# Reshaping a minibinder's interface with a DUF4252 protein

The target was the DUF4252 domain-containing protein from Cytophagales bacterium WSM2-2: MKQLLTIAFLVFSMTAFSQTLKEKQALANVSLESAEKTLKEATGKDIKIEIDTKSFSGDMDAIDYLQSRATKVANGISKLCYNDIGKNAFNGKKITKIKLVNLSTGKKSIVIANGVLIVTNNTSSENYQEDEIKDVIENML

The starting design was a 77-residue minibinder: MPEPLTPADIQDFFNGLPSLPRRLAKFAKERGMSPDPADFTPEQMEEFLRAREEFMRDMFENFEVKRRERRARAARQ

Here is the predicted structure of the unmutated complex.
Amino acid sequence: MKQLLTIAFLVFSMTAFSQTLKEKQALANVSLESAEKTLKEATGKDIKIEIDTKSFSGDMDAIDYLQSRATKVANGISKLCYNDIGKNAFNGKKITKIKLVNLSTGKKSIVIANGVLIVTNNTSSENYQEDEIKDVIENML
Amino acid sequence: MPEPLTPADIQDFFNGLPSLPRRLAKFAKERGMSPDPADFTPEQMEEFLRAREEFMRDMFENFEVKRRERRARAARQ
């Protein structure tokens, strides 16, 4: 009896370990350079994109969409900064960092706090599209 | 013409397919919709179908973003 339970525990542990490795590999494949370049071209400022990696733990779907999420944020801001009025209004908030956060449940949100634009998605249920990001941020300026 | 699909592109596409039913199931659950679409009100059905269209668009857009980034990474090496 104990040997069977030990074997079952080892099998479950190996399965959990394999999923954790898959998450780390997926996170390592996320490239933020293109999105940061888009932000630099649109705003004239060096804005870094940071992934709140803890909030993505155990959510492979959210991790798999991270590259697209960063692109949508950068493109939304780029559309907002199309003219000098939008660009000046955005730059007036003095944002130096964008933080991508995941929710497993609950409502999506965008907030500005201490020079950080915090973009929170529930990728499976409450996901921001590019034009929606533009509109929400525009209303905060 | 569109660039040819590589084996890595095809693998990414197939790896992404299961996300669609998972996202829709979670979407429905958080809104109190039945797991059986036969029980949807007309408003729920419309909302569900709109979400399905959006999630399909997200899936293809995500695939294309990953495809472009893979090619960009390869060109830098």

The site combined a helical surface of the target, including Ser34, Asp61, Tyr65, Gln67, Ser68 and Lys72, with a polar stretch, mostly loop, from Asn122 to Gln129. Both binder helices reached each region.

All structures and outcomes here came from computation, with none measured in the laboratory. Each round made substitutions in the parent sequence, the best design up to that point. Below, residues belong to the binder unless marked as the target's.

## Round 1: Asp58Met/Met59Ile/Arg76Glu

Asp58Met/Met59Ile/Arg76Glu, in helix 2, gave a predicted loss. Asp58 had formed a salt bridge with target Lys72 and hydrogen bonds with target Asn127 and Gln129, while the other two residues only grazed the surface. The variant could not be placed reliably, perhaps because methionine cannot replace those polar interactions.

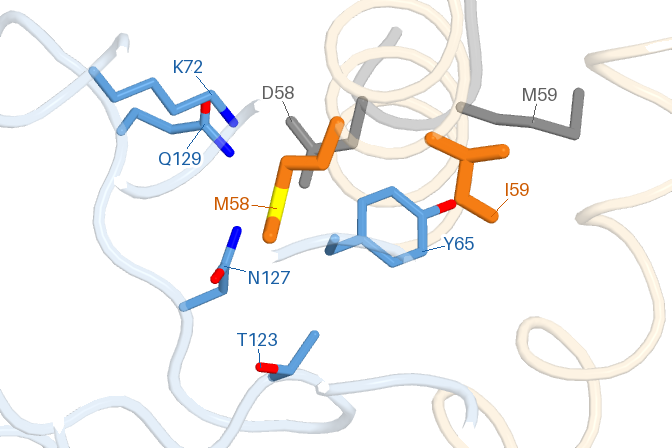
Asp58Met/Met59Ile overlaid on the parent pose, with old side chains gray, new ones orange and target residues, including Tyr65, Lys72 and Asn127, blue. In every panel, a dashed line is a polar contact in that particular model; the discussion ignores those that don't recur across predictions.

## Round 2: Glu30Arg/Arg31His

With Glu30Arg/Arg31His, the modelled interface deteriorated sharply. Both helix 1 residues had hydrogen-bonded to target Ser125, and Glu30 also to target Asn122. No dependable binding mode emerged. Exchanging a hydrogen-bond acceptor for a longer, positive donor at position 30 may have mismatched the loop.

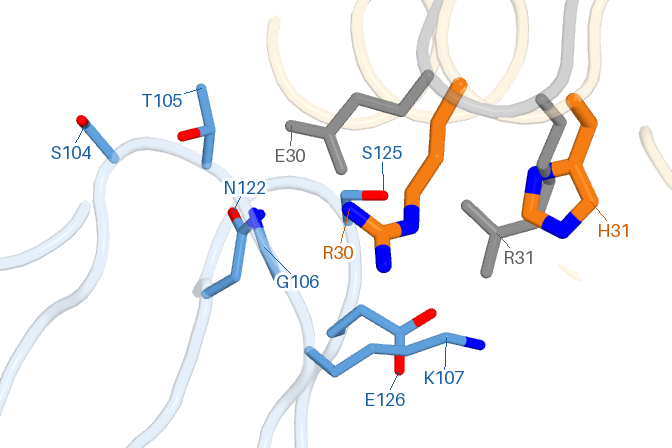
Glu30Arg/Arg31His overlaid on the parent pose near target Asn122, Ser125 and Glu126.

## Round 3: Arg23Ser/Glu69Leu

The calculation strongly disfavored Arg23Ser/Glu69Leu. Arg23, in helix 1, had lain against target Thr123 and Ser124, bonding to the former's backbone; Glu69, in helix 2, had hydrogen-bonded to target Ser34. Serine's short reach and leucine's lack of polar groups could each explain why the binder's placement became uncertain.

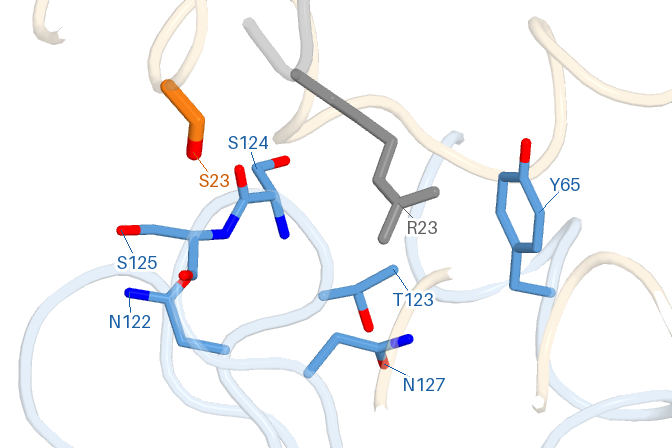
Arg23Ser overlaid on the parent pose beside target Thr123 and Ser124.

## Round 4: Lys26Ala/Glu54Tyr/Asn62Asp

Lys26Ala/Glu54Tyr/Asn62Asp brought a large predicted loss, with no trustworthy model of the complex. Lys26 had rested on target Ser124, Glu54 had bonded to target Gln129, and Asn62 to the backbone of target Asp64. Unlike asparagine, aspartate cannot donate a side-chain hydrogen bond, and its charge may have repelled that acidic neighbor.

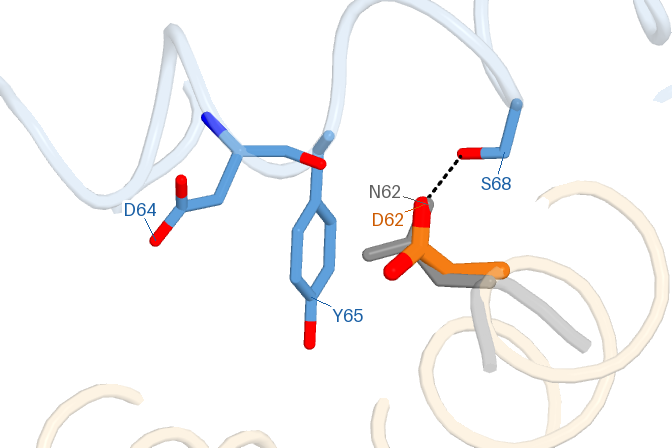
Asn62Asp with target Asp64, Tyr65 and Ser68.

## Round 5: Glu61Asp/Val65Ile/Glu69Asp

With Glu61Asp/Val65Ile/Glu69Asp, the modelled interface improved greatly, and this variant became the parent sequence. Binder Asp61 kept the salt bridge to target Lys72 and also packed against it. Val65 had contacted target Gln67 and Ser68, whereas the larger Ile65 covered target Ser68 and Thr71. Asp69 retained the hydrogen bond to target Ser34 and bonded to target Gln67, which glutamate had merely leaned on.

Shorter acids flanking a bulkier hydrophobic residue plausibly gave this face of helix 2 a closer fit, although no single substitution could be credited.

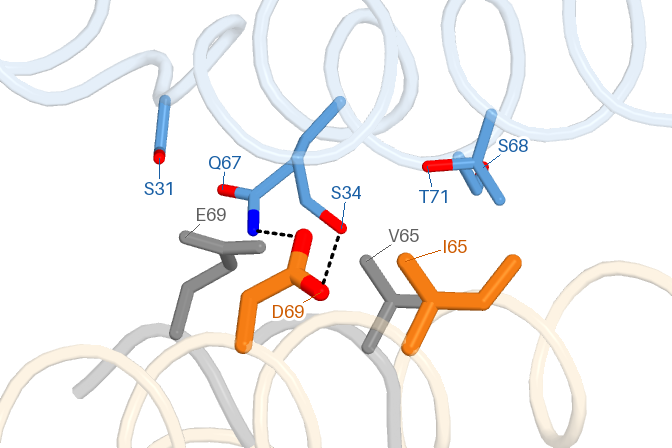
Val65Ile/Glu69Asp with target Ser34, Gln67, Ser68 and Thr71.

## Round 6: Ser19Gln/Arg68Trp/Arg76Trp

Ser19Gln/Arg68Trp/Arg76Trp was predicted to destabilize the complex severely, leaving its geometry unresolved. In the parent sequence, Ser19 of helix 1 hydrogen-bonded to target Tyr65, Arg76 paired with target Glu33, and Arg68 made only marginal contact. Crowding at position 19 or removal of the salt bridge may have contributed.

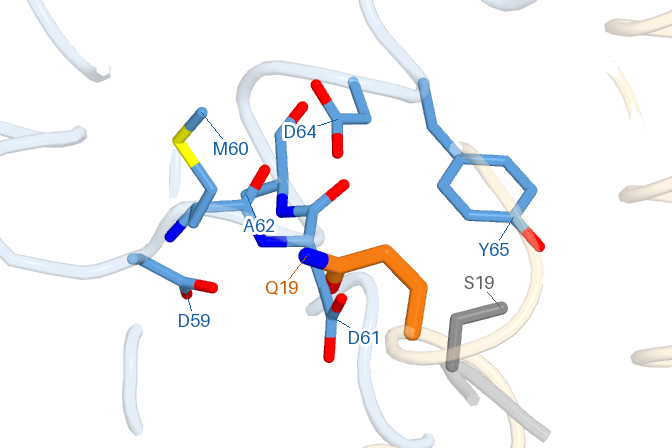
Ser19Gln overlaid on the parent pose near target Asp61 and Tyr65.

## Round 7: Arg57Asp/Asp69Asn

Arg57Asp/Asp69Asn made the modelled interaction much weaker. Position 57 gave up a faint contact with target Gln129. Asn69 still bonded to target Gln67 and now rested on target Ser31, but the bond to target Ser34 disappeared, as did that between Asn62 and target Ser68. A carboxylate at position 69 may have supported this network better than an amide.

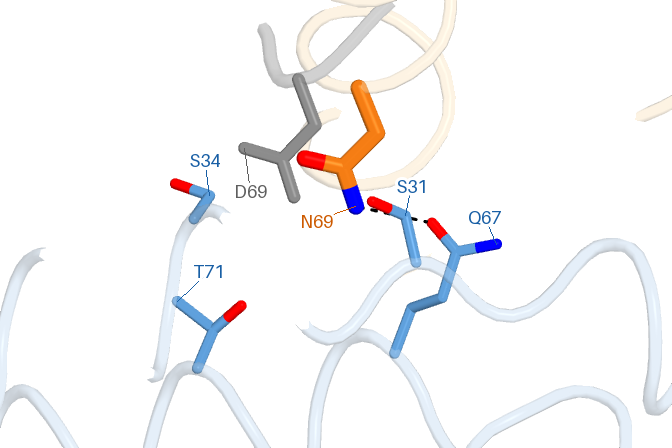
Asp69Asn with target Ser31, Ser34 and Gln67.

## Round 8: Ile65Val/Asp69Asn

Ile65Val/Asp69Asn was heavily disfavored by the calculation, which found no convincing placement. Ile65 had covered target Ser68 and Thr71, and Asp69 had linked target Ser34 and Gln67. Though chemically conservative, the substitutions probably loosened adjacent turns of the helix at once.

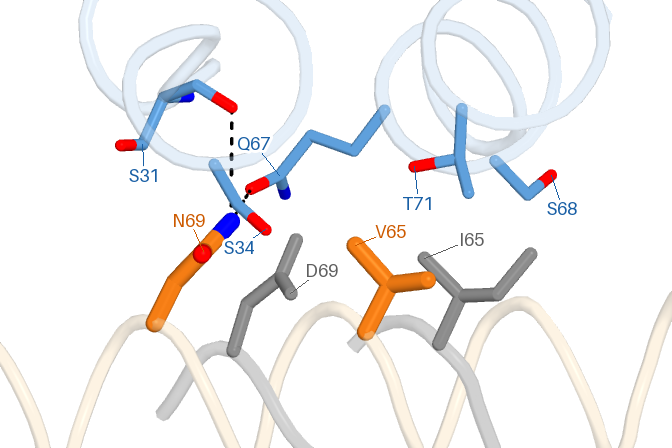
Ile65Val/Asp69Asn with target Ser34, Gln67, Ser68 and Thr71.

## Round 9: Phe27Leu/Arg31Gln/Asp58Tyr

Phe27Leu/Arg31Gln/Asp58Tyr produced a steep predicted loss and an unreliable model. Phe27 had only brushed the target loop, but Arg31 and Asp58 had formed salt bridges with target Glu126 and Lys72, respectively. Removing both charges was a plausible cause.

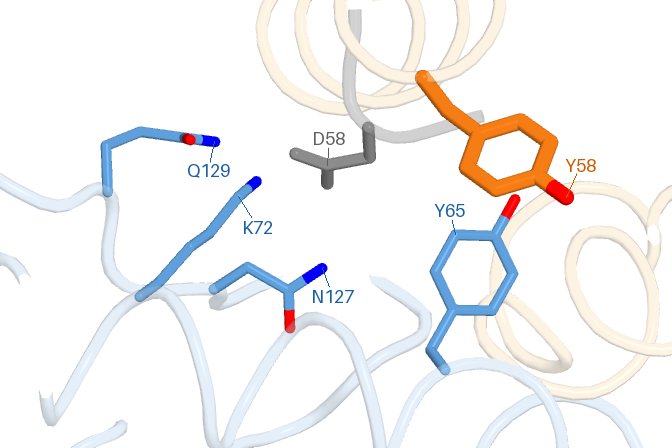
Asp58Tyr overlaid on the parent pose near target Lys72, Asn127 and Gln129.

## Round 10: Ile65Val/Asp69Glu/Arg73Ala

After Ile65Val/Asp69Glu/Arg73Ala, the modelled interface deteriorated greatly, and new contacts could not be assigned. Arg73 had only skimmed target Ser31 and Glu33. The other two substitutions restored the starting residues opposite target Gln67 and Ser68, suggesting that round 5 had depended on more than Glu61Asp.

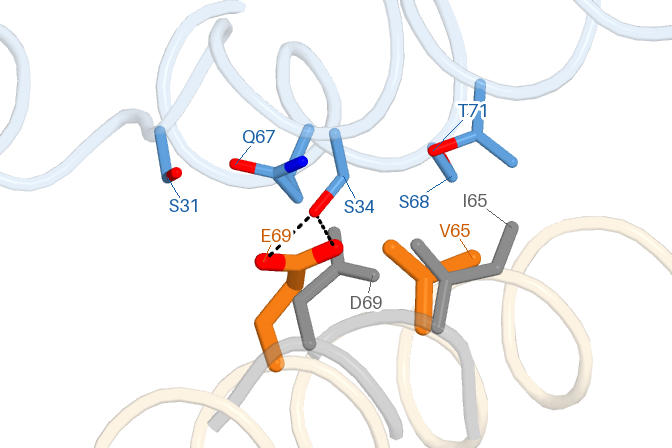
Ile65Val/Asp69Glu with target Ser34, Gln67, Ser68 and Thr71.

## Round 11: Lys26Ser/Arg31His/Phe55Gln

Lys26Ser/Arg31His/Phe55Gln weakened the modelled interaction. Ser26 lost lysine's bond to the backbone of target Ser104, and His31 lost the salt bridge to target Glu126. Gln55 traded aromatic packing against target Ser124 and Ser125 for a bond to the former's backbone. Glu30 gained contacts with target Thr105 and Gly106, apparently too little compensation.

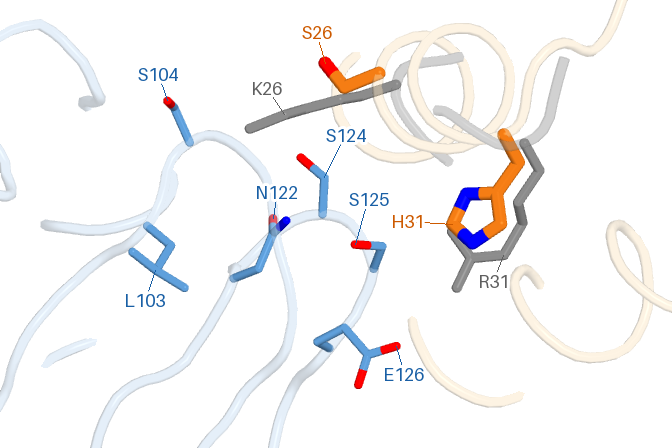
Lys26Ser/Arg31His with target Ser104, Ser124, Ser125 and Glu126.

## Round 12: Lys26Gln/Arg68Tyr

Lys26Gln/Arg68Tyr was predicted to destabilize the complex substantially. Gln26 stayed against target Ser124 without bonding to target Ser104, and position 68 remained peripheral. The binder shifted, separating its Asp61 from target Lys72 and breaking the bond between Asp69 and target Ser34. The effects thus reached well beyond the substituted positions.

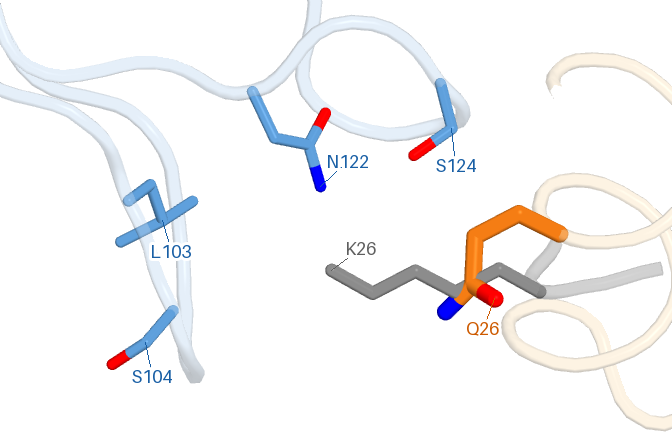
Lys26Gln with target Ser104, Asn122 and Ser124.

## Round 13: Glu54Gln/Arg71Leu

Glu54Gln/Arg71Leu gave a predicted gain and was carried forward as the parent sequence. Glu54 had lacked a lasting contact in the previous parent, whereas Gln54 settled against target Glu126, and Arg23 gained a hydrogen bond to target Asn127. Position 71 made no consistent contact before or after. Removing a negative charge near the target's glutamate may have eased repulsion, though neither substitution was tested alone.

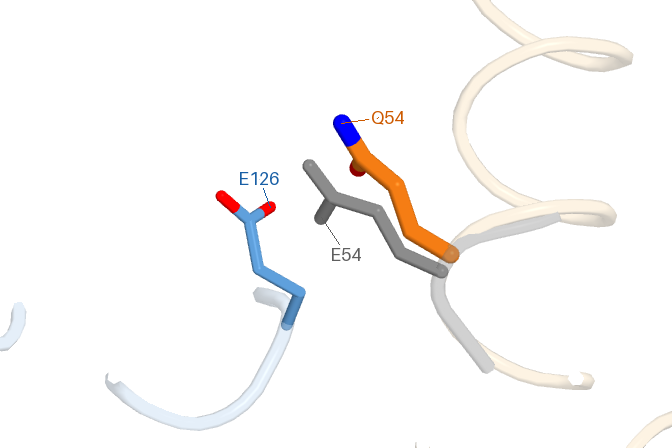
Glu54Gln with target Glu126.

## Round 14: Ile65Val/Asp69Asn/Arg73Ala

The calculation disfavored Ile65Val/Asp69Asn/Arg73Ala. Val65 kept contact with target Ser68 and Thr71 and added target Gln67. However, Asn69 lost the hydrogen bonds to target Ser34 and Gln67, and Ala73 lost one that Arg73 now made to target Ser31. The missing polar bonds seemed a likelier cause than packing.

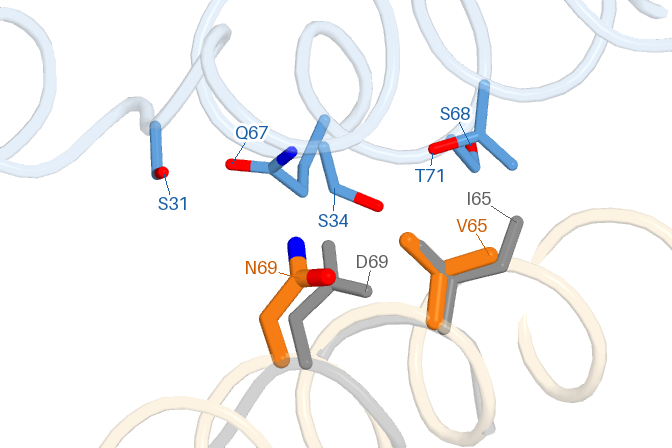
Ile65Val/Asp69Asn, with the parent overlaid on the new pose, near target Ser34, Gln67 and Thr71.

## Round 15: Gln54His/Phe55Ser

With Gln54His/Phe55Ser, the modelled interface deteriorated. His54 stayed against target Glu126 and added a hydrogen bond to it, but Ser55 lost phenylalanine's packing across target Ser124, Ser125 and Glu126. Arg23 also lost its packing against target Thr123 and its bond to target Asn127. As in round 11, a new hydrogen bond seemingly could not make up for the aromatic ring.

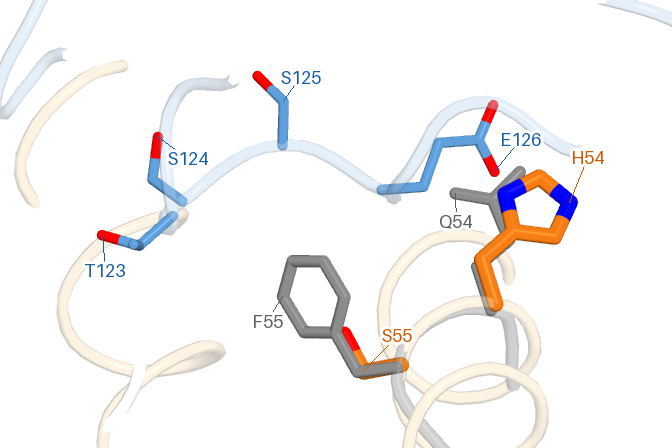
Gln54His/Phe55Ser with target Thr123, Ser124, Ser125 and Glu126.

## Round 16: Lys26Ser/Glu30Ser/Asp58Gln

Lys26Ser/Glu30Ser/Asp58Gln left the modelled interaction far weaker, without a credible binding arrangement. Lys26 had bonded to target Ser104, Asn122 and Thr123, and Glu30 to target Asn122 and Ser124. Serines were probably too short to span those gaps, and neutral Gln58 could not keep the salt bridge to target Lys72.

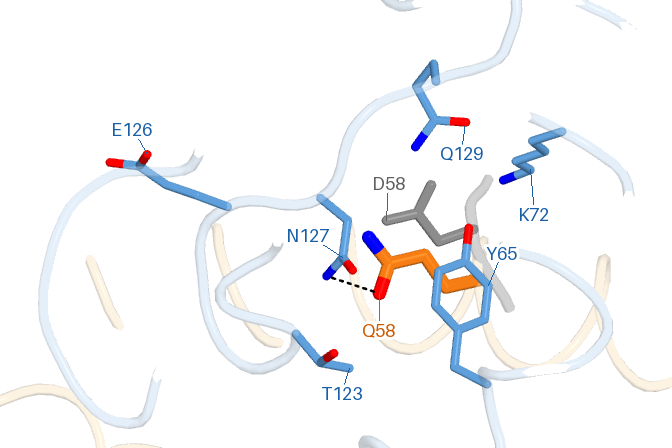
Asp58Gln with target Lys72, Asn127 and Gln129.

## Round 17: Phe27Trp/Glu64Leu

Phe27Trp/Glu64Leu was essentially neutral in the calculation, so the parent sequence was retained. Tryptophan, like phenylalanine, only grazed target Ser124, and neither residue at position 64 engaged the target consistently. Ile65 picked up a contact with target Gln67, without evident benefit.

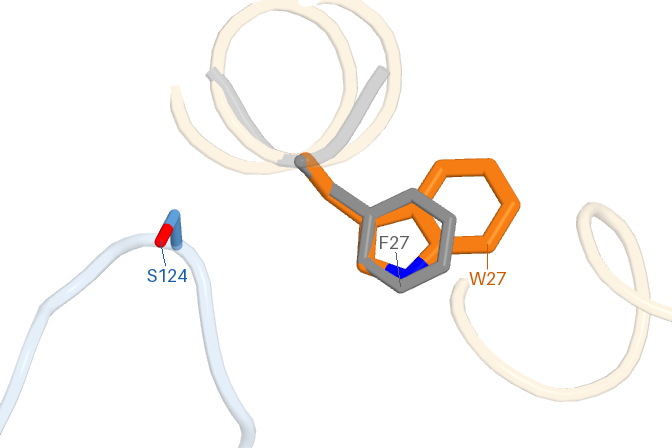
Phe27Trp with target Ser124.

## The resulting design

The best design came from round 13 and carried Glu54Gln/Glu61Asp/Val65Ile/Glu69Asp/Arg71Leu. It showed a large predicted gain over the start, with a confidently modelled interface.

Final sequence: MPEPLTPADIQDFFNGLPSLPRRLAKFAKERGMSPDPADFTPEQMEEFLRAREQFMRDMFDNFEIKRRDRLARAARQ

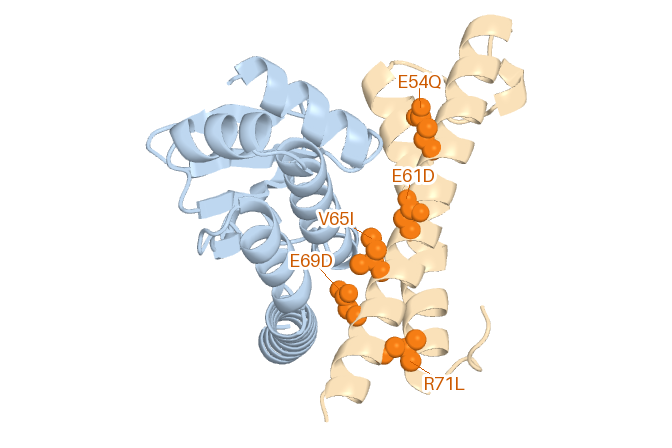
The whole final complex, with the target pale blue, the binder pale orange and side chains that differ from the start as orange spheres.

## What this target wants from a binder

Along helix 2, the predictions favored short acids: Asp58 and Asp61 at target Lys72, and Asp69 between target Ser34 and Gln67. Between them, Asn62 supplied a hydrogen-bonding amide and Ile65 a branched hydrophobic surface, while Arg73 and Arg76 extended the interface to target Ser31 and Glu33.

At the target loop, they favored the long, charged Arg23, Lys26 and Glu30, the aromatic Phe55, and a neutral Gln54 beside target Glu126. Ser19 and Arg22 tied helix 1 to target Tyr65 and Asp61.

Variants were disfavored when they removed the acid at position 58 or 69, shortened the loop-facing side chains of helix 1, reversed the charge at position 30, or made position 55 polar. Because substitutions always came in groups, each of these preferences remains an inference from the combinations tried.